Q: The target is a pathogenicity island protein from Lactobacillaceae, possibly a single domain of it: MNPKQIEEEMYNYIREHDATSFVELEQLFDRLNYDYHGGLEIGVHGQRNLSFWFDWSSDAVQIFDNVITRPDVAMQISSPMIYLIDGAVPSLPVAKTDREYKYPHWLPIVFTVNHKQALS

The starting minibinder has 92 residues: SRHARVYRVPFDPSLPPREQVDELFRKYLPEVRAFAADVYDPERYGLTPEEALERLRRDLLEAFENGGVRAVLESSELQYRVNVEPEVREQQ

Modelled complex:
Amino acid sequence: MNPKQIEEEMYNYIREHDATSFVELEQLFDRLNYDYHGGLEIGVHGQRNLSFWFDWSSDAVQIFDNVITRPDVAMQISSPMIYLIDGAVPSLPVAKTDREYKYPHWLPIVFTVNHKQALS
Amino acid sequence: SRHARVYRVPFDPSLPPREQVDELFRKYLPEVRAFAADVYDPERYGLTPEEALERLRRDLLEAFENGGVRAVLESSELQYRVNVEPEVREQQ
Repeated sequence: MNPKQIEEEMYNYIREHDATSFVELEQLFDRLNYDYHGGLEIGVHGQRNLSFWFDWSSDAVQIFDNVITRPDVAMQISSPMIYLIDGAVPSLPVAKTDREYKYPHWLPIVFTVNHKQALS
Repeated sequence: SRHARVYRVPFDPSLPPREQVDELFRKYLPEVRAFAADVYDPERYGLTPEEALERLRRDLLEAFENGGVRAVLESSELQYRVNVEPEVREQQ
């Protein structure tokens, strides 16, 4: 499956499943037989101590970036319990907001598709 | 240095909710204890490590019994949109 096909599968998954986590996306990659593993961290822009997720390849991060920049895809702060229920959690303190932190934190998020068009 | 690793704590979806939680706590106790400490900061919540673990068990059961992930999504925390973009970082 080429990168563009994986990108469309990711978008369709988010559209069909409310509040999609990174764990659900990894399970999707596994079902597509796509190896997402790597050494990259997906950080929060401008917040060196705040990260969304971990251990992805550059190709997987590019696919992800192409999806989340679509105008109807939104990221929302979530309870960390979603990740525990989905089966994987980072070993970092949990951030509640995207504020500046003095040491590494994890900001749990989920992805949605807004059928009424994204607001600016 | 800190080990920023992702714990894998898979559930067996064929089990009833109580059994799923019991298996999680039995098989992955170190991971679950660490998660409870990360979520229920002792200074903020005034909980001992064992109290944090027990609270996590109760909250998890409630999430599973009340529609699981959906019940959690109705919290006020899911109403805040993230307006900052992701950026790629190399692991330290």

Where do they meet?

A: The binder's helices cover a hydrophobic target helix bearing P80, M81, I82, L84 and I85. Its N-terminal segment pairs with the target backbone from G87 to S91, and its C-terminal segment follows target G39 to H45. All structures and outcomes here are computed predictions, untested by experiment.

Q: With the start as the current lead, what does F35A do? Binder F35, in helix 2, rests against target P80, M81, L84 and V89.

A: Predicted affinity decreases. Alanine reaches only target M81, and nearby binder contacts rearrange. A methyl group is probably too small to cover this patch.

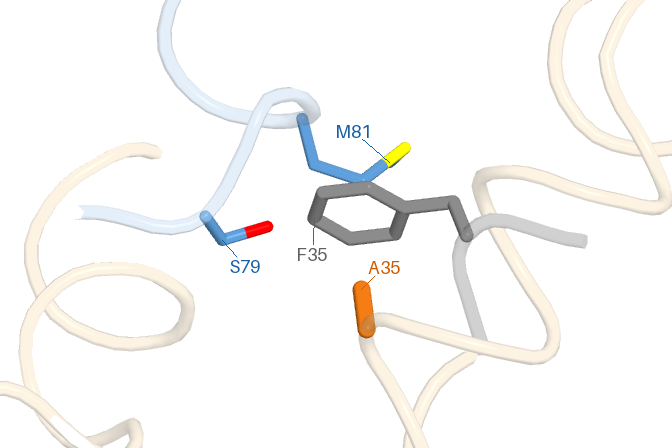
F35A near target S79 and M81, with the old binder overlaid on the new pose, the old side chain gray, the new orange and target residues blue. In every panel, a dashed line is a polar contact in that particular model; the text goes by what most predictions agree on, which may be fewer bonds.

Q: What about F35Y/Y80L/E85D/E90K? Besides the F35 patch, this involves loop residues Y80 and E85, which bond to the backbones of target I77 and H45, and E90, which grazes target G39 and L40.

A: There is a large decrease in predicted affinity, and no reliable pose emerges to show which mutation is responsible.

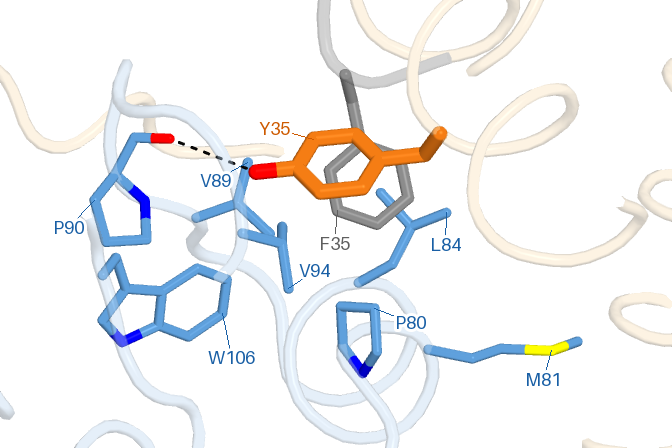
F35Y among target residues including P80, M81, L84 and V89.

Q: Binder L60, in helix 3, touches target M81, L84 and I85. How does L60K fare?

A: Predicted affinity decreases. The binder's placement becomes uncertain, but burying a charge among those nonpolar side chains is a plausible cost.

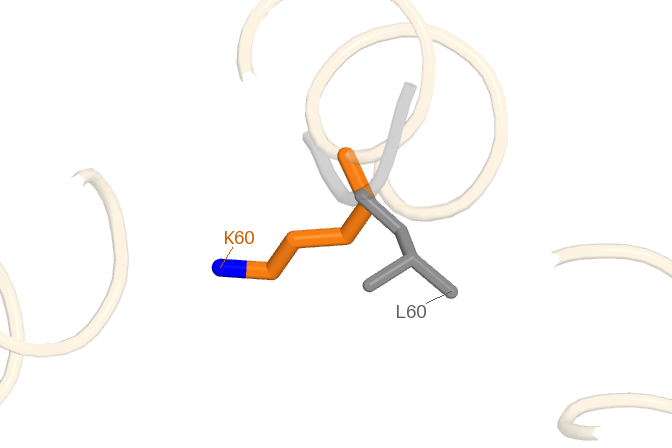
L60K, with the old binder overlaid on the new pose.

Q: And V69I, in helix 4, where valine meets target I82 and I85?

A: Predicted affinity holds about steady. Isoleucine only brushes target I85, which binder L60 stops touching, while binder E74 picks up target A19. Such shifts may offset each other.

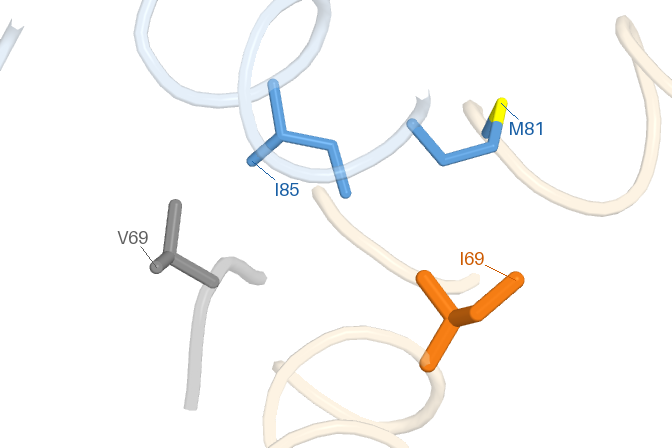
V69I near target M81 and I85, with the old binder superimposed.

Q: What happens with V9E/F35L/D38P/D59L? Binder V9 lies against target G87 and bonds to its backbone, F35 covers its patch, D38 touches target P93, and D59 skims target M81.

A: This mutant decreases predicted affinity. L35 keeps target P80, M81 and L84, but the other new residues make no lasting contact, and binder Y7 loses its backbone bond to target V89. Loosened strand pairing may contribute, as may proline in helix 2.

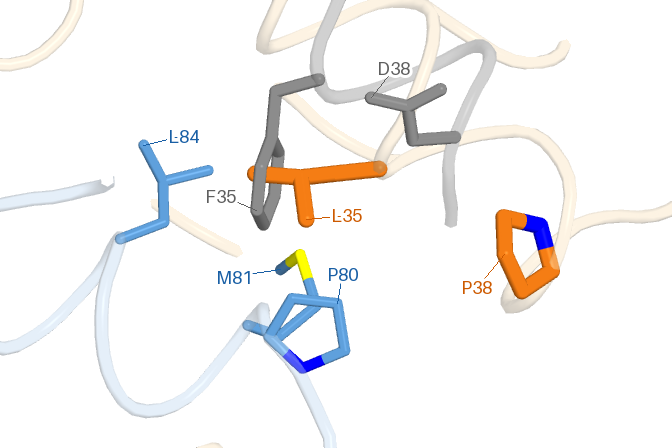
F35L and D38P with target P80, M81 and L84, the old binder superimposed.

Q: How does L60Y do in leucine's spot against target M81, L84 and I85?

A: Predicted affinity decreases, with no dependable pose. Taken with lysine, this suggests the spot prefers a nonpolar side chain of about leucine's size.

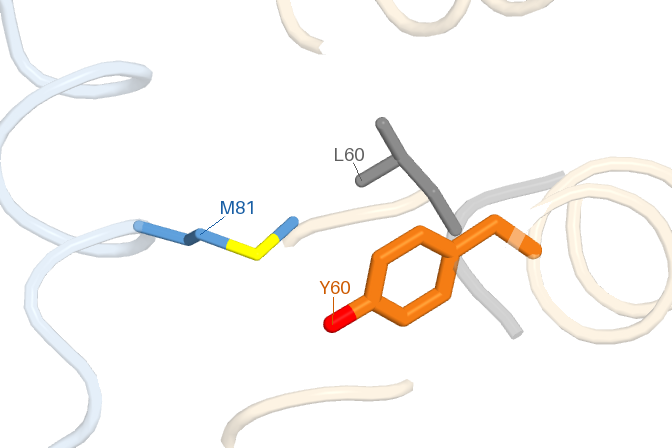
L60Y near target M81, with the old binder overlaid.

Q: Consider V6F/D38L/R89S/Q91S. Binder V6 touches target W53, F54 and A88, and D38 touches target P93. R89 has a salt bridge to target E41 amid a hydrogen-bond network, and Q91 pairs with target G39.

A: Predicted affinity is little changed. F6 keeps both target aromatics, and L38 meets target L92 and P93. S89 retains only its backbone bond to target E41, while S91 adds bonds to the backbone of target L40 and E41. Either the gains compensate or the arginine matters less than it appears to.

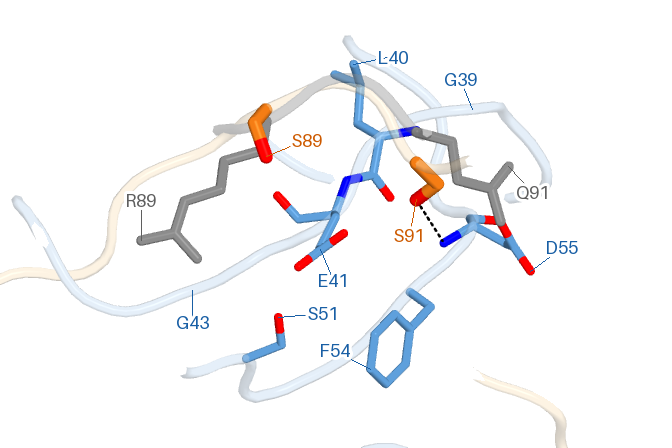
R89S and Q91S with target residues including G39, L40, E41 and G43.

Q: What of R5E/V9P/F11L/D38S? Binder R5 and V9 bond to the backbones of target S91 and G87, while F11 and D38 touch target I85 and P93.

A: Predicted affinity decreases, and the binder cannot be placed with confidence. V9P is one suspect, since proline lacks the amide hydrogen used in backbone pairing, but this mutant doesn't isolate it.

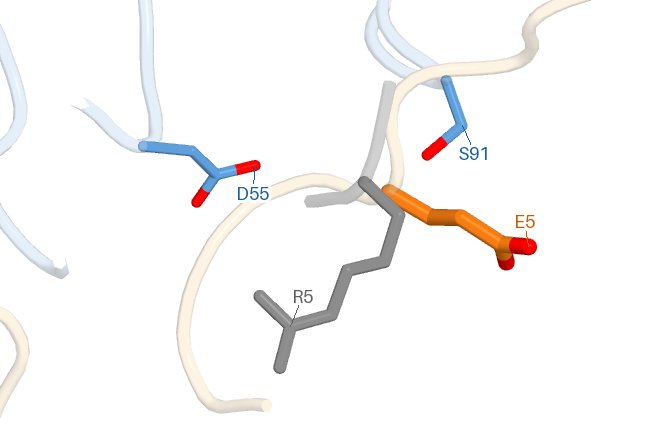
R5E beside target D55 and S91.

Q: Suppose F35V replaces the ring lying on target P80, M81, L84 and V89?

A: A decrease in predicted affinity follows. Valine loses target V89, and binder V69 comes away from target I82 and I85. As with alanine, a smaller side chain seems to unsettle the surrounding packing.

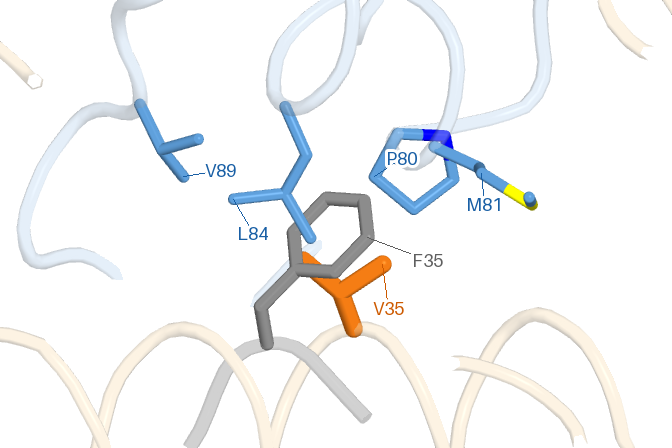
F35V with target P80, M81, L84 and V89, the old binder overlaid.

Q: A turn along helix 2, binder V39 touches target P80. What does V39I do?

A: It leaves predicted affinity about where it was. Isoleucine still meets only target P80, so the extra carbon apparently adds little. The start remains the current lead.

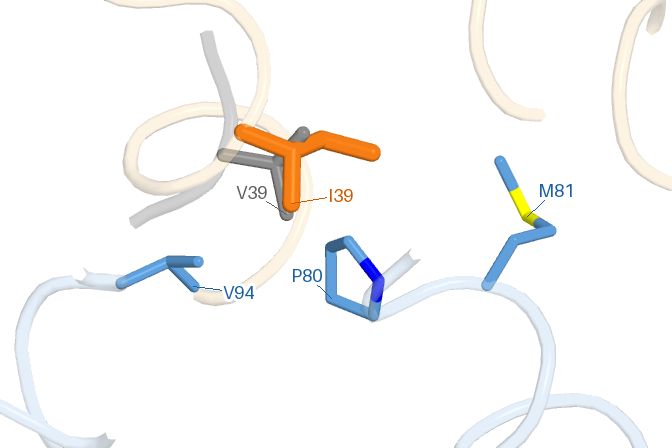
V39I near target P80, M81 and V94.

Q: And R5E/D38S/F64L/Y80G? Binder R5 bonds to target S91, D38 touches target P93, and binder F64 touches target I85. Y80 both leans on target I77 and pairs with its backbone.

A: Predicted affinity increases greatly, making this the current lead. E5 keeps the bonds to target S91, L64 still meets target I85, and S38 hydrogen-bonds to the backbone of target V94. G80 merely grazes target Q76. The serine bond or a more flexible loop could help, but no single mutation can be credited.

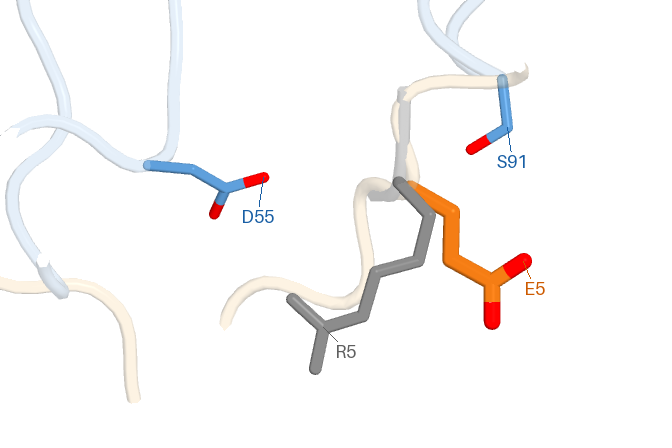
R5E with target D55 and S91.

Q: On that background, what about V82L? This loop valine pairs with the backbone of target M75 and touches target Q76 and I77.

A: There is no real change in predicted affinity. Leucine keeps the backbone bond and contacts target F52, M75, I77, D98 and L107. The contacts don't explain why that wider reach brings no gain.

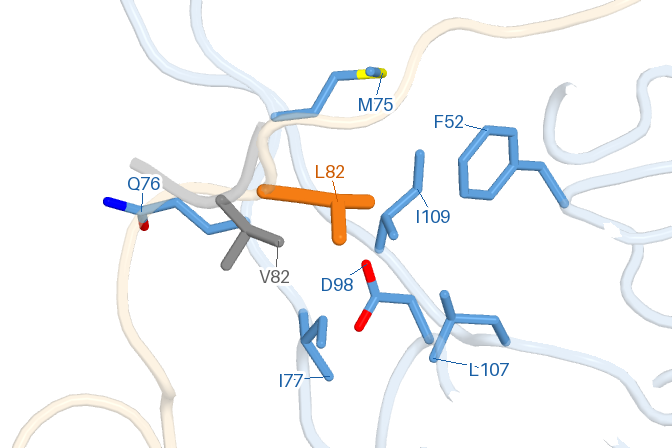
V82L among target residues including F52, M75, I77 and L107.

Q: And L78K, where the binder's loop leucine just skims target Q76?

A: Predicted affinity stays much the same. Lysine finds no stable partner and can probably point into solvent.

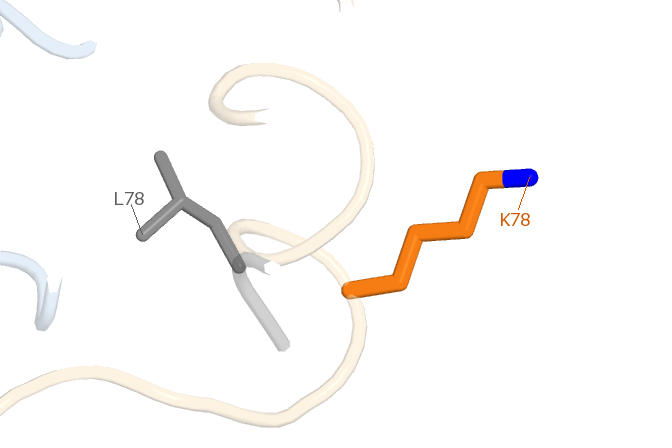
L78K, with the old binder superimposed on the new pose.

Q: How does E5G/V69Y/V82N/P86L compare? Binder E5 bonds to target S91, V69 touches target M81, I82 and I85, and V82 lies along target M75 to I77. P86 sits against target F52, F64, I68 and M75.

A: Predicted affinity is comparable. G5 preserves the bonds to target S91, suggesting they need no binder side chain. Y69 keeps only target I85, N82 bonds to the backbone of target M75, and L86 trades target M75 for I42. Gains and losses may cancel.

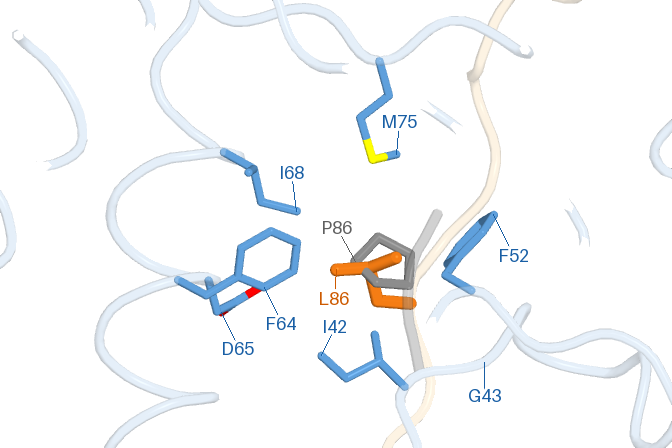
P86L among target residues including I42, F52, F64 and I68.

Q: Binder E74, in helix 4, sits near the similarly charged target D18. What comes of E74M?

A: Predicted affinity hardly moves. Methionine removes the repulsion and touches target A19 and V110, but binder V69 loses target M81 and I82, perhaps an even trade.

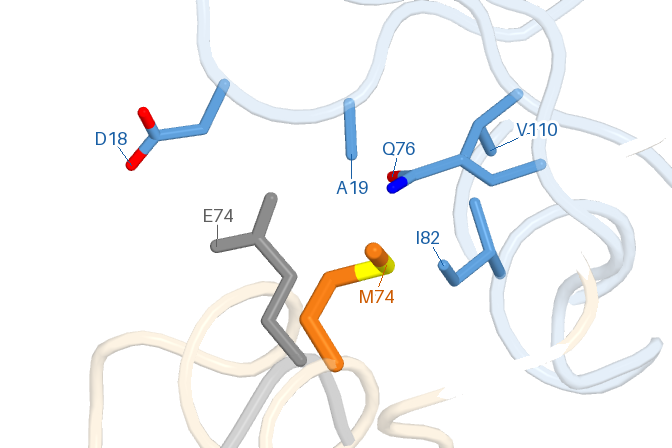
E74M with target residues including D18, A19 and V110.

Q: What about V9Q, where valine nestles against target G87 and pairs with its backbone?

A: Predicted affinity decreases sharply. Glutamine keeps the backbone bond but loses the packing. A compact nonpolar side chain seems to matter here, alongside intact pairing, which also fits the mutants containing V9E and V9P.

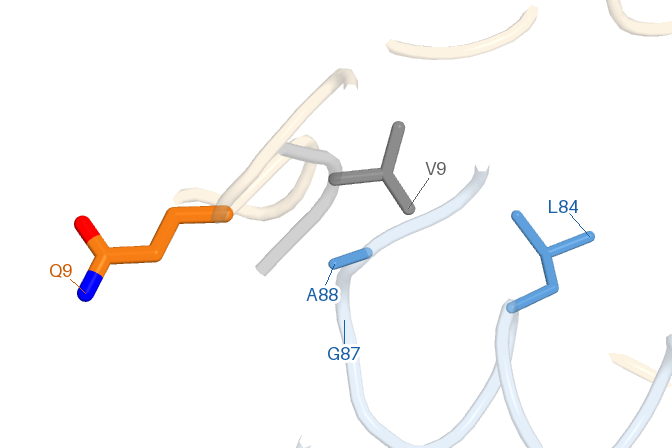
V9Q beside target L84, G87 and A88.

Q: Nearby in that loop, binder F11 touches target I85. What does F11L do alone?

A: Predicted affinity increases, and this mutant becomes the current lead. Leucine keeps target I85, while binder Y7, L56 and L60 gain packing against target V89, M81 and L84, respectively. Some contacts go, including binder R70's salt bridge to target D86. The smaller residue may let its neighbours settle closer.

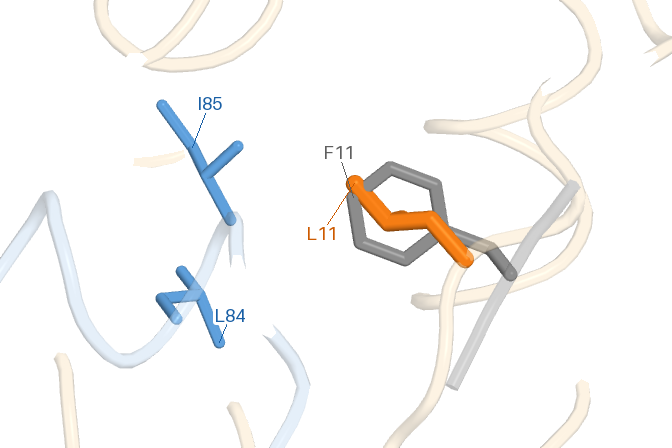
F11L next to target L84 and I85.

Q: And L11W/V72L/R81F/E90M? Binder L11 touches target I85, V72 meets target M81 and I82, R81 meets target A74, and E90 meets target L40.

A: Predicted affinity decreases steeply. W11 swaps its packing for hydrogen bonds to the backbone of target L84 and I85, and L72 keeps only target I82. F81 adds target Q76, while M90 scarcely reaches the target. Binder Y7 and L24 lose packing against target V89 and L84. Crowding by tryptophan is plausible, though the other mutations may share the blame.

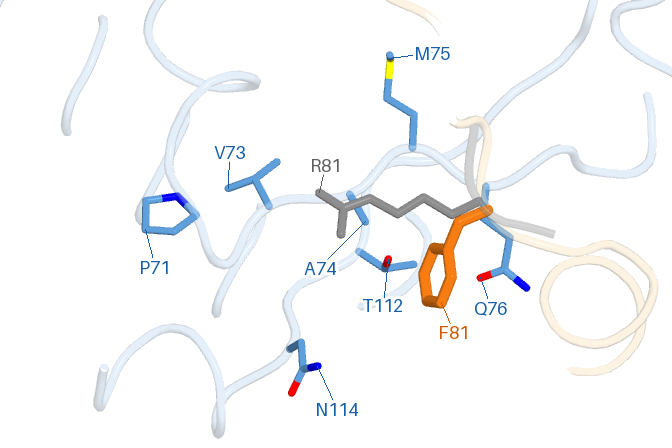
R81F with target residues including A74, M75 and Q76.

Q: Which design ranks highest overall?

A: The one carrying R5E/F11L/D38S/F64L/Y80G, with a large increase in predicted affinity over the start: SRHAEVYRVPLDPSLPPREQVDELFRKYLPEVRAFAASVYDPERYGLTPEEALERLRRDLLEALENGGVRAVLESSELQGRVNVEPEVREQQ

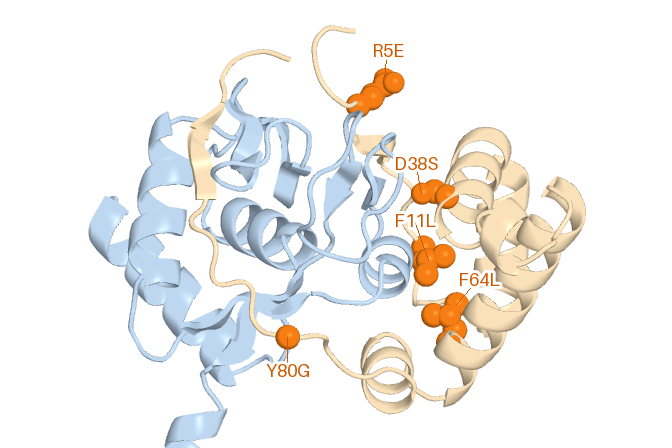
The whole final complex, with the target pale blue, the binder pale orange and side chains that differ from the start as orange spheres.

Q: What does this target want from a binder?

A: The predictions favor well-fitted nonpolar side chains over the target stretch from P80 to V89. On the binder, that means phenylalanine at 35, leucine at 60, valine at 9 and leucine rather than phenylalanine at 11. Backbone pairing flanks this core: binder 5, 7 and 9 with target S91, V89 and G87, and binder 82, 85, 87 and 89 with target M75, H45, G43 and E41. Binder E5, S38, L64 and G80 are favored as a set.

The predictions disfavor shrinking binder 35, placing lysine or tyrosine at 60, or making 9 polar. Proline at 9 and tryptophan at 11 are suspect, though seen only in combination. Extra contacts at binder 74 or 82 bring no predicted gain, so the fit of the hydrophobic core appears to deserve attention first.